Nanobody variants against a SnoaL-like domain-containing protein

Target, a SnoaL-like domain-containing protein from Pseudomonadota: MSDAVTDYDHLLRSNLNRVFNERDPAKREAAIAELFVETPVMFEPTDIVQGRDAISQVAGQLLQKFGADFAFVPIATAVGHHGLARLAWQAGPRGGPVAVTGADVAEIVDGRIARLWVLLDPPT

Starting nanobody, numbered sequentially along the chain: EVQLVESGGGLVQPGRSLTLSCAASGFTHSPYFMGWYRQAPGKQRELVAAIDGGSTYYADSVKGRFTISRDNAKNSIYLQMNSLRPEDTALYYCAAVDQSLLKFYWGQGTQVTVSS

Structure prediction before any mutation:
């Protein structure tokens, strides 16, 4: 079950689309409850974000700063096996310049994200 | 320390033009993404125009009237605003993203008022 490419890709794309692209806090929090374990941890380059509520707040603040046309967009199919998966993405205004690229790397337990590393590509 | 300094705002009549400027300093590398945002009273801040090394973005409400440009030697961006309308009245902010930290830096803003 957890080794199927479609399951990993669906889970990590759902995280992007239903959490990090979702501007409605109630919808985002419902998605987090579906997609994440009860006590998740998200690792950012300079911060550790603990818990479902904190993840929701970080996502909402990021979207507010970037503006209404901003989106995180996958740039490849996720790959994963044995409870670890990676999804590369880019973010910026739809149809416009790319503000940042990176990847989500997730530890998955019982079909839910337990730990999430947000890896940012360096500027080039 | 990172600084963004806007200039060029003012009061103008509808149909006229303004050029906004933003000088960036204190970055260890040129920011990948820079842009102009605006915020009218009672509204959310919206992205108006953005530029990176290879492409530009314009909000639908300003396409054909506004032009963003960048001078990499001066670490500056500009917004040429033509055919201004009362609906363009807002506080205009310059922004840059530090891609390595996913951090936004903002200027103080420059007011543009379009009124008869």
């Amino acid at each position: 079950m957890s080794d199927a490419v479609t399951d990993y890709d669906h889970l990590l794309r759902s995280n992007l689309n239903r959490v990090f692209n979702e501007r409605d806090p109630a919808k985002r929090e419902a998605a987090i409850a579906e997609l994440f374990v009860e006590t998740p941890v998200m690792f950012e380059p300079t911060d550790i974000v603990q818990g479902r509520d904190a993840i929701s707040q970080v996502a909402g603040q990021l979207l507010q700063k970037f503006g209404a046309d901003f989106a995180f967009v996958p740039i490849a199919t996720a790959v994963g096996h044995h409870g670890l998966a990676r999804l590369a993405w880019q973010a910026g205004p739809r149809g416009g310049p790319v503000a940042v690229t990176g990847a989500d790397v997730a530890e998955i337990v019982d079909g839910r994200i337990a730990r999430l590393w947000v890896l940012l590509d360096p500027p080039t | 320390e990172v600084q963004l300094v806007e200039s060029g705002g003012g009061l103008v009549q509808p149909g006229r033009s303004l050029t906004l400027s933003c000088a960036a300093s204190g970055f260890t590398h040129s920011p990948y993404f820079m842009g102009w945002y605006r915020q009218a009273p009672g509204k959310q801040r919206e992205l108006v125009a953005a530029i990176d090394g290879g492409s530009t973005y314009y909000a639908d409400s300003v396409k054909g009237r506004f032009t963003i440009s960048r001078d990499n030697a001066k670490n500056s961006i500009y917004l040429q605003m033509n055919s201004l309308r009362p609906e363009d009245t807002a506080l205009y902010y310059c922004a840059a993203v530090d891609q390595s930290l996913l951090k936004f830096y903002w200027g103080q803003g420059t007011q543009v008022t379009v009124s008869s």

All structures and mutation effects described here were computed, not measured.

Trial 1 made Y57→K in CDR2 of the starting nanobody, the initial baseline. The tyrosine had hydrogen-bonded to target D69 and rested against D69, P93, G96 and P97. Predicted affinity fell sharply. The variant could not be placed reliably on the target, perhaps because lysine, though opposite in charge to D69, has no flat ring to lay against the prolines.

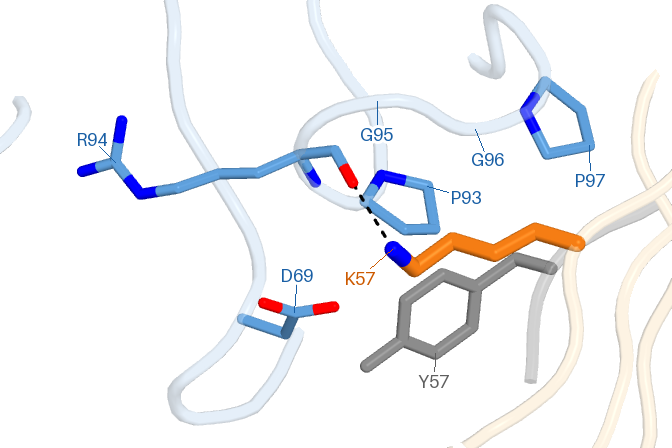
Y57→K beside target D69 and P93 to P97, with the old side chain gray, the new one orange and target residues blue. In every panel, a dashed line is a polar contact in that particular model; the description keeps to bonds found in a majority of the models.

Trial 2 combined D52→E + F104→L. D52 in CDR2 had contacted target P97, and F104 in CDR3 had leaned on the target's helical K65 and F66. The pair was predicted to be strongly deleterious. No dependable binding model emerged, and the two effects could not be separated.

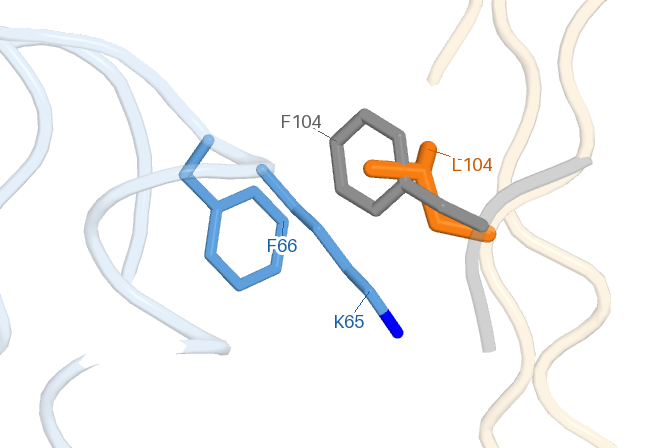
F104→L overlaid on the baseline pose, with target K65 and F66.

Trial 3 tested Y32→S in CDR1, where the tyrosine had only grazed target V98 and A99. The mutation was expected to hurt. The binding mode became uncertain, which such light contacts did not readily explain.

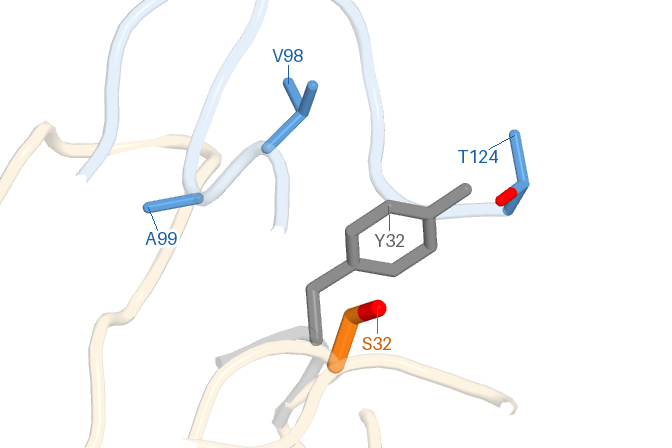
Y32→S near target V98, A99 and T124.

In trial 4, S100→V replaced a CDR3 serine at the fringe of target P45, L120 and P123. Predicted affinity fell, and the complex was poorly defined. A branched, nonpolar side chain may have suited the loop's shape less well.

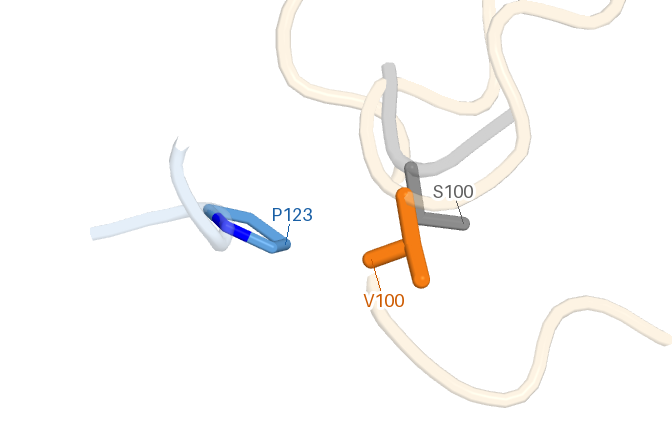
Binder S100→V near target P123.

Trial 5 introduced L101→P in CDR3, at a leucine that had brushed target T46 and L120. This was predicted to diminish binding. With no trustworthy structure to inspect, one possible reason was that proline restricted the loop's backbone.

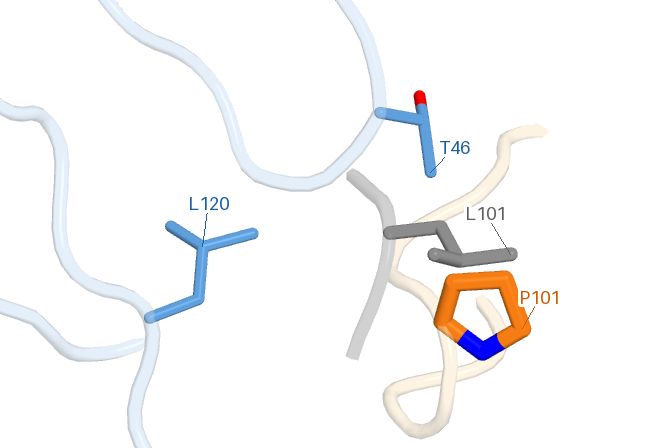
L101→P overlaid on the baseline pose, with target T46 and L120.

Trial 6 made Y57→T, replacing the ring that lay against target D69, P93, G96 and P97. It was expected to hurt badly, and the nanobody had no clear position on the target. Threonine kept a hydroxyl but was probably too short to reach D69 or cover the prolines.

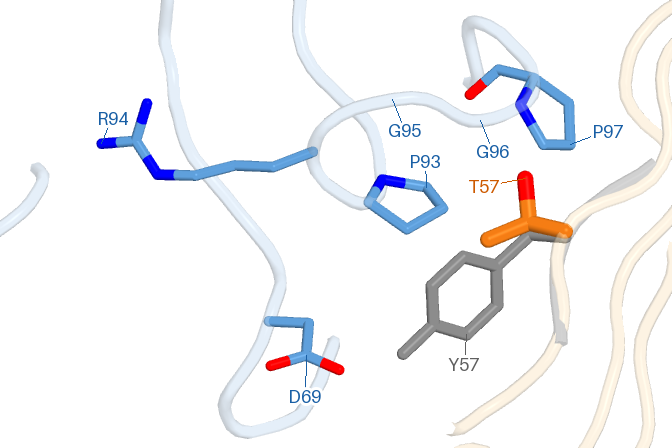
Y57→T overlaid on the baseline pose, with target D69 and P93 to P97.

Trial 7 tested D52→M at the aspartate next to target P97. The change was predicted to be deleterious and left the new contacts unresolved. The site may have needed a short polar side chain rather than a long nonpolar one.

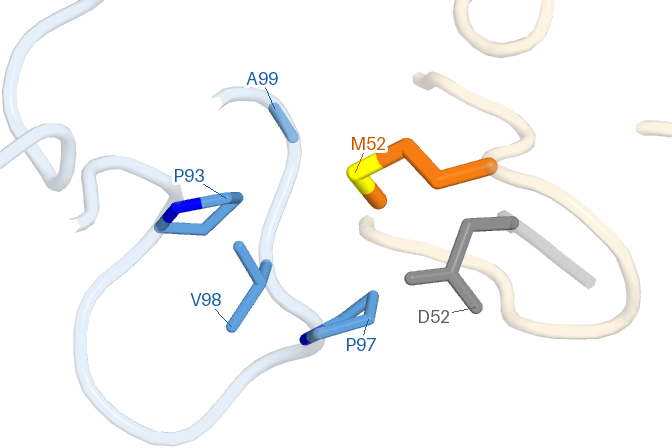
D52→M among target P93, P97, V98 and A99.

Trial 8 combined S55→M + T56→R + Y57→F + V97→L. In CDR2, S55 had contacted target P97, T56 had skimmed G96 and P97, and Y57 had hydrogen-bonded to D69. Binder V97 in CDR3 had just reached target F66. Predicted affinity fell steeply, with no reliable model of the complex. Phenylalanine could not form the tyrosine's hydrogen bond, but any of the three enlarged side chains might also have been responsible.

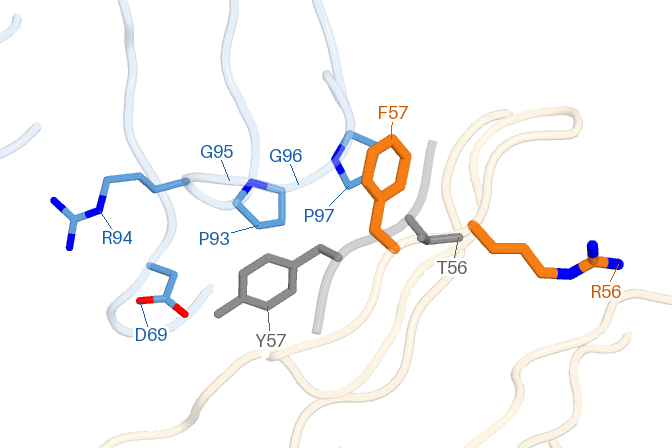
Y57→F and T56→R beside target D69 and P93 to P97.

In trial 9, A50→W replaced a CDR2 alanine in marginal contact with target P97. The mutation was predicted to diminish binding. The resulting arrangement was uncertain, though tryptophan plausibly crowded the space occupied by the target's loop.

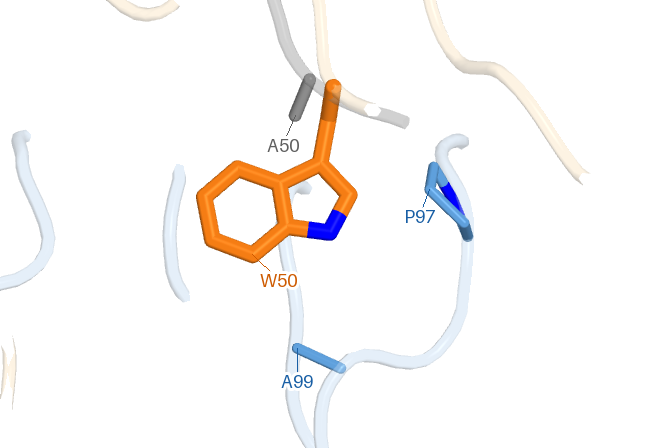
A50→W near target P97 and A99.

Trial 10 made L102→M in CDR3, where leucine had sat against target L62, F66 and V100. Predicted affinity rose, and the variant became the baseline. Methionine kept those partners and added target W89 and L120, while binder Y57 lost its contact with target G96. The longer, flexible side chain probably reached further into a hydrophobic pocket between the target's helix and strands.

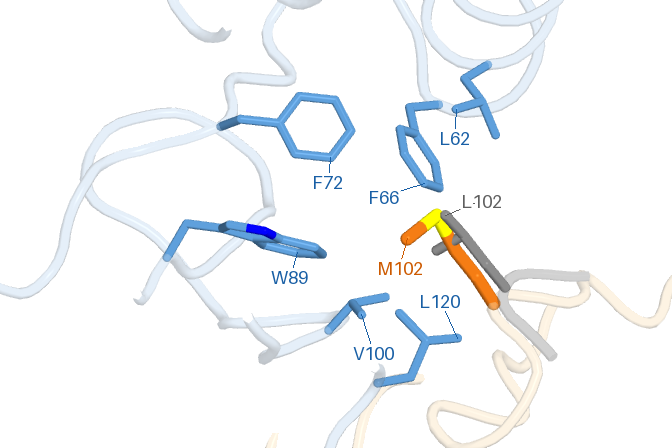
L102→M among target L62, F66, F72, W89, V100 and L120.

Trial 11 tested F104→L alone, at a phenylalanine that now rested on target F66. It was expected to help and was carried forward. Leucine contacted both K65 and F66, and binder V97 gained a contact with target A99, so the smaller side chain may have let CDR3 settle more closely. This made D52→E the likelier liability in trial 2, although the baseline had differed.

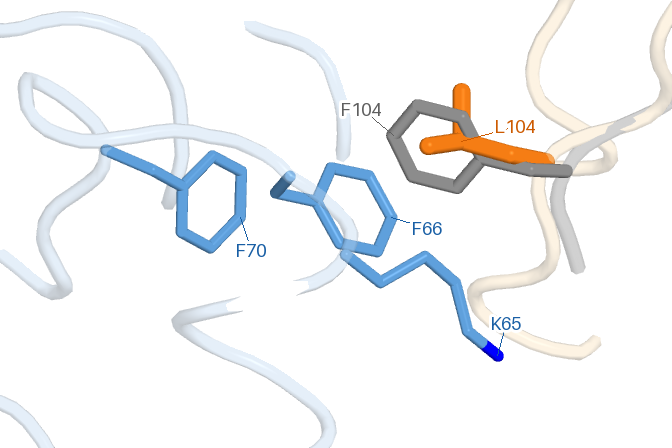
F104→L beside target K65, F66 and F70.

Trial 12 paired F33→M + S55→M. F33 in CDR1 had covered target P93, P97 and A99, and S55 had touched P97. Together they were predicted to be deleterious. Yet M33 kept the same partners, M55 added target G96, and binder Q99 and S100 both reached target P123, so the contacts did not explain the loss. Flexible methionines may have fitted the target's loop less snugly.

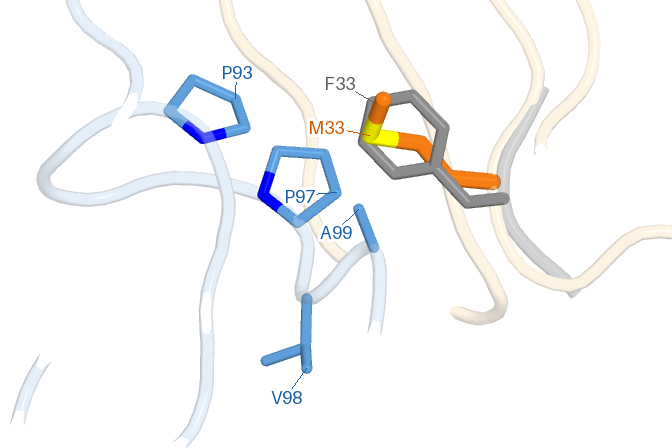
F33→M against target P93, P97, V98 and A99.

Trial 13 introduced Y57→I. In this baseline the tyrosine had hydrogen-bonded to target D69 and lain against D69, P93 and P97. Predicted affinity fell markedly, and no convincing complex was obtained. Hydrophobicity alone apparently could not replace the ring.

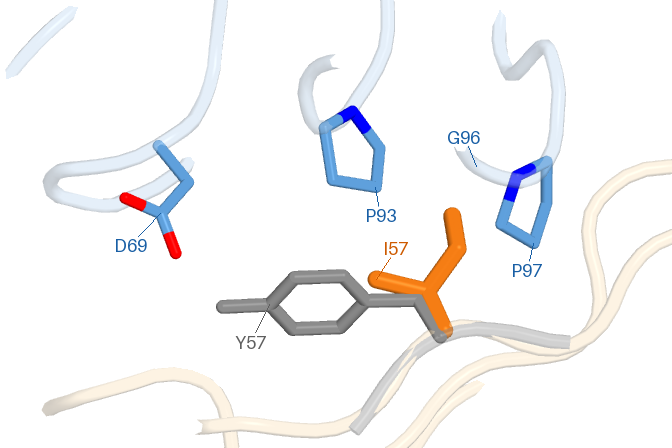
Y57→I overlaid on the baseline pose, with target D69, P93, G96 and P97.

Trial 14 made Y57→D at the same tyrosine between target D69 and the prolines. It was predicted to diminish binding greatly, leaving the nanobody's placement in doubt. Aspartate offered little packing surface and may have been repelled by D69.

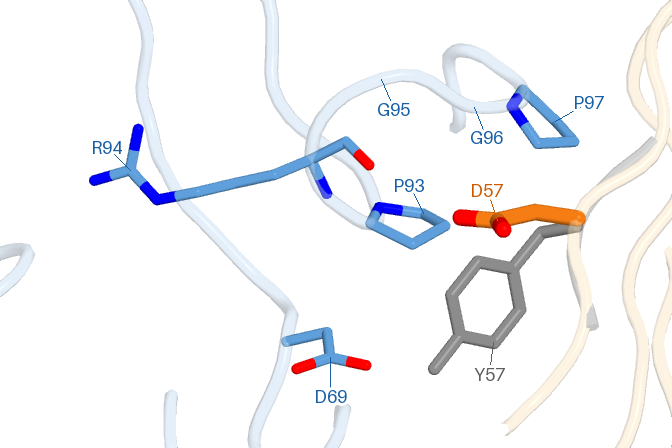
Y57→D overlaid on the baseline pose, with target D69 and P93 to P97.

Trial 15 combined F33→I + I51→F + T56→M + S100→W. F33 had covered target P93, P97 and A99. The others had made only glancing contacts: I51 with target P97, T56 with G96 and P97, and S100 with P45, L120, D121 and P123. The set was expected to hurt severely and gave no interpretable interface. Losing the F33 ring and adding bulk elsewhere were both plausible causes.

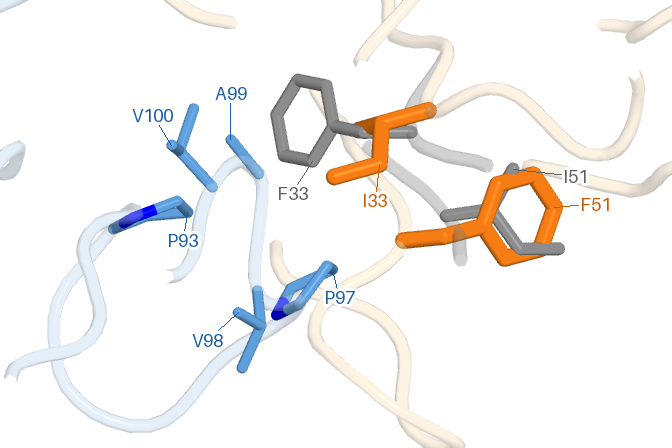
F33→I and I51→F overlaid on the baseline pose, with target P93 and P97 to V100.

In trial 16, V97→Y replaced the binder valine tucked against target F66 and A99. The mutation was predicted to be highly deleterious. Its contacts could not be assigned with confidence, but tyrosine was probably too large for that space.

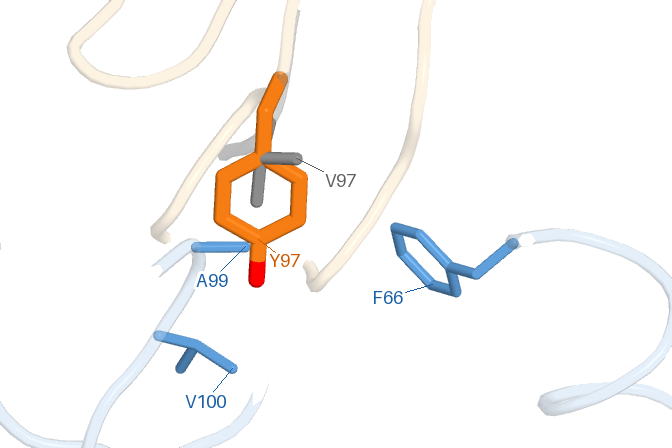
Binder V97→Y near target F66, A99 and V100.

Trial 17 paired D52→N + L101→R. D52 had contacted target P97 and hydrogen-bonded to the backbone of V98, while L101 had grazed target P45, T46 and L120. The pair was predicted to boost binding substantially and entered the baseline. N52 kept both interactions, and R101 only brushed L120. Elsewhere, binder Y32 gained packing against target P123 and hydrogen bonds to the backbone and side chain of T124, while binder V97 lost target A99. Both mutations made the binder's net charge more positive, which may have suited this acidic target, but neither was tested alone.

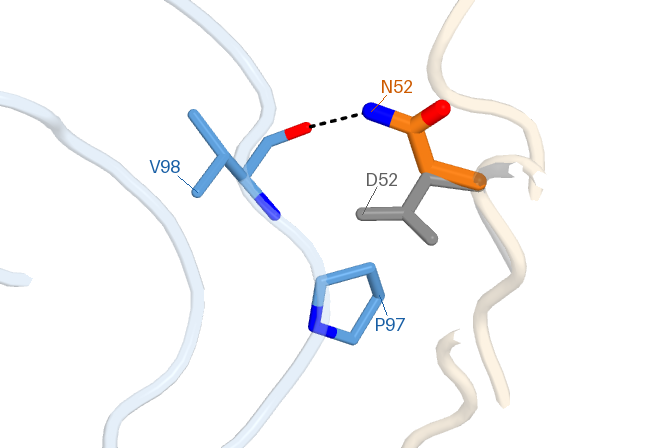
D52→N beside target P97 and V98.

Trial 18 tested A50→N + Y57→R. A50 had lightly touched target P97, and Y57 had still held D69, P93 and P97. Predicted affinity fell far below the baseline, without a credible bound structure. The result resembled the earlier losses of the ring at position 57, though A50→N may have contributed.

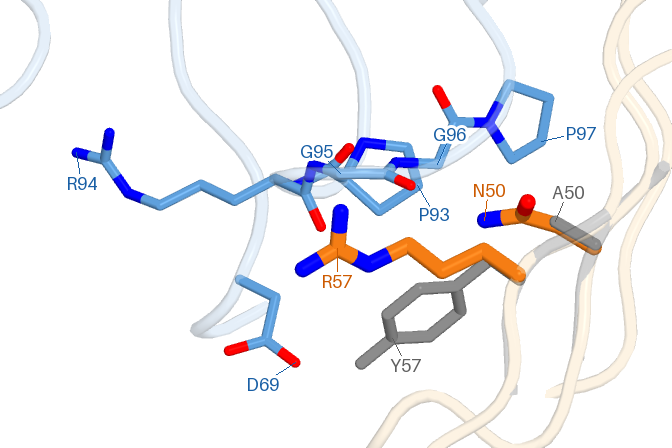
Y57→R and A50→N overlaid on the baseline pose, with target D69 and P93 to P97.

Trial 19 combined Y32→N + Y57→W + R101→E + M102→F. Y32 had engaged target P123 and T124, Y57 had held D69, P93 and P97, and R101 had skimmed L120. M102 had occupied the pocket lined by target L62, F66, F72, W89, V100 and L120. The combination was predicted to be beneficial and was kept.

F102 retained those pocket contacts and added target F70 and A91. W57 lay against target D69, P93, G96 and P97, exchanging the hydrogen bond to D69 for one to the backbone of R94. N32 only grazed target T124, and E101 stayed peripheral. Binder F33 gained target V98, and binder Q99 hydrogen-bonded to the backbone of target P122. The larger aromatics plausibly outweighed the losses at position 32, although no mutation was isolated. The charge reversal at 101 suggested that a positive residue there was not essential.

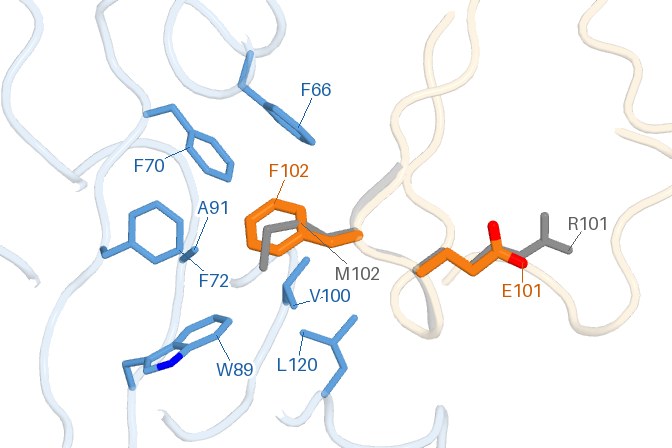
M102→F and R101→E with target F66, F70, F72, W89, A91, V100 and L120.

The best design overall came from trial 19, with predicted affinity far above that of the start. It carried Y32→N + D52→N + Y57→W + L101→E + L102→F + F104→L.

Final sequence: EVQLVESGGGLVQPGRSLTLSCAASGFTHSPNFMGWYRQAPGKQRELVAAINGGSTWYADSVKGRFTISRDNAKNSIYLQMNSLRPEDTALYYCAAVDQSEFKLYWGQGTQVTVSS

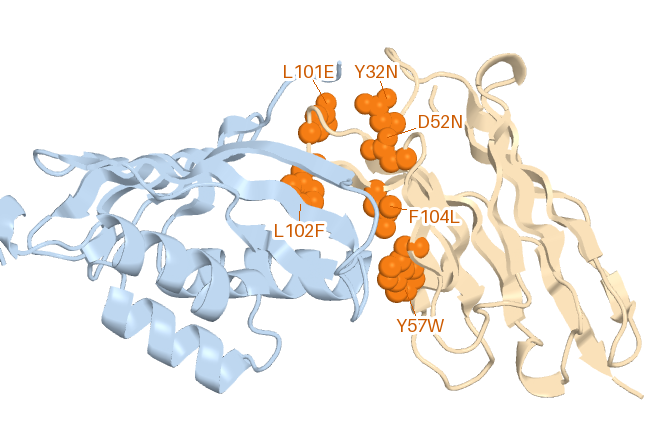
The whole final complex, with the target pale blue, the binder pale orange and side chains that differ from the start as orange spheres.

For this target, the predictions favored a binder anchored at two sites. The hydrophobic pocket around target F66, W89 and L120 took a large nonpolar residue at binder position 102: methionine surpassed leucine, and the best design had phenylalanine. The target's loop from P93 to P97 called for a broad aromatic with a hydrogen-bond donor at binder position 57, either tyrosine or tryptophan. It was supported by binder F33 and a short polar residue at 52 that could bond to the backbone of target V98. Against target K65 and F66, leucine was favored over phenylalanine at binder position 104, alongside framework residues Y37, R45 and W106.

The predictions disfavored nonaromatic residues at binder position 57, bulky rings at 50 and 97, long side chains at 52, valine at 100, proline at 101 and serine at 32. Several of these positions had made only faint contact with the target, so a peripheral residue could not be assumed free to change.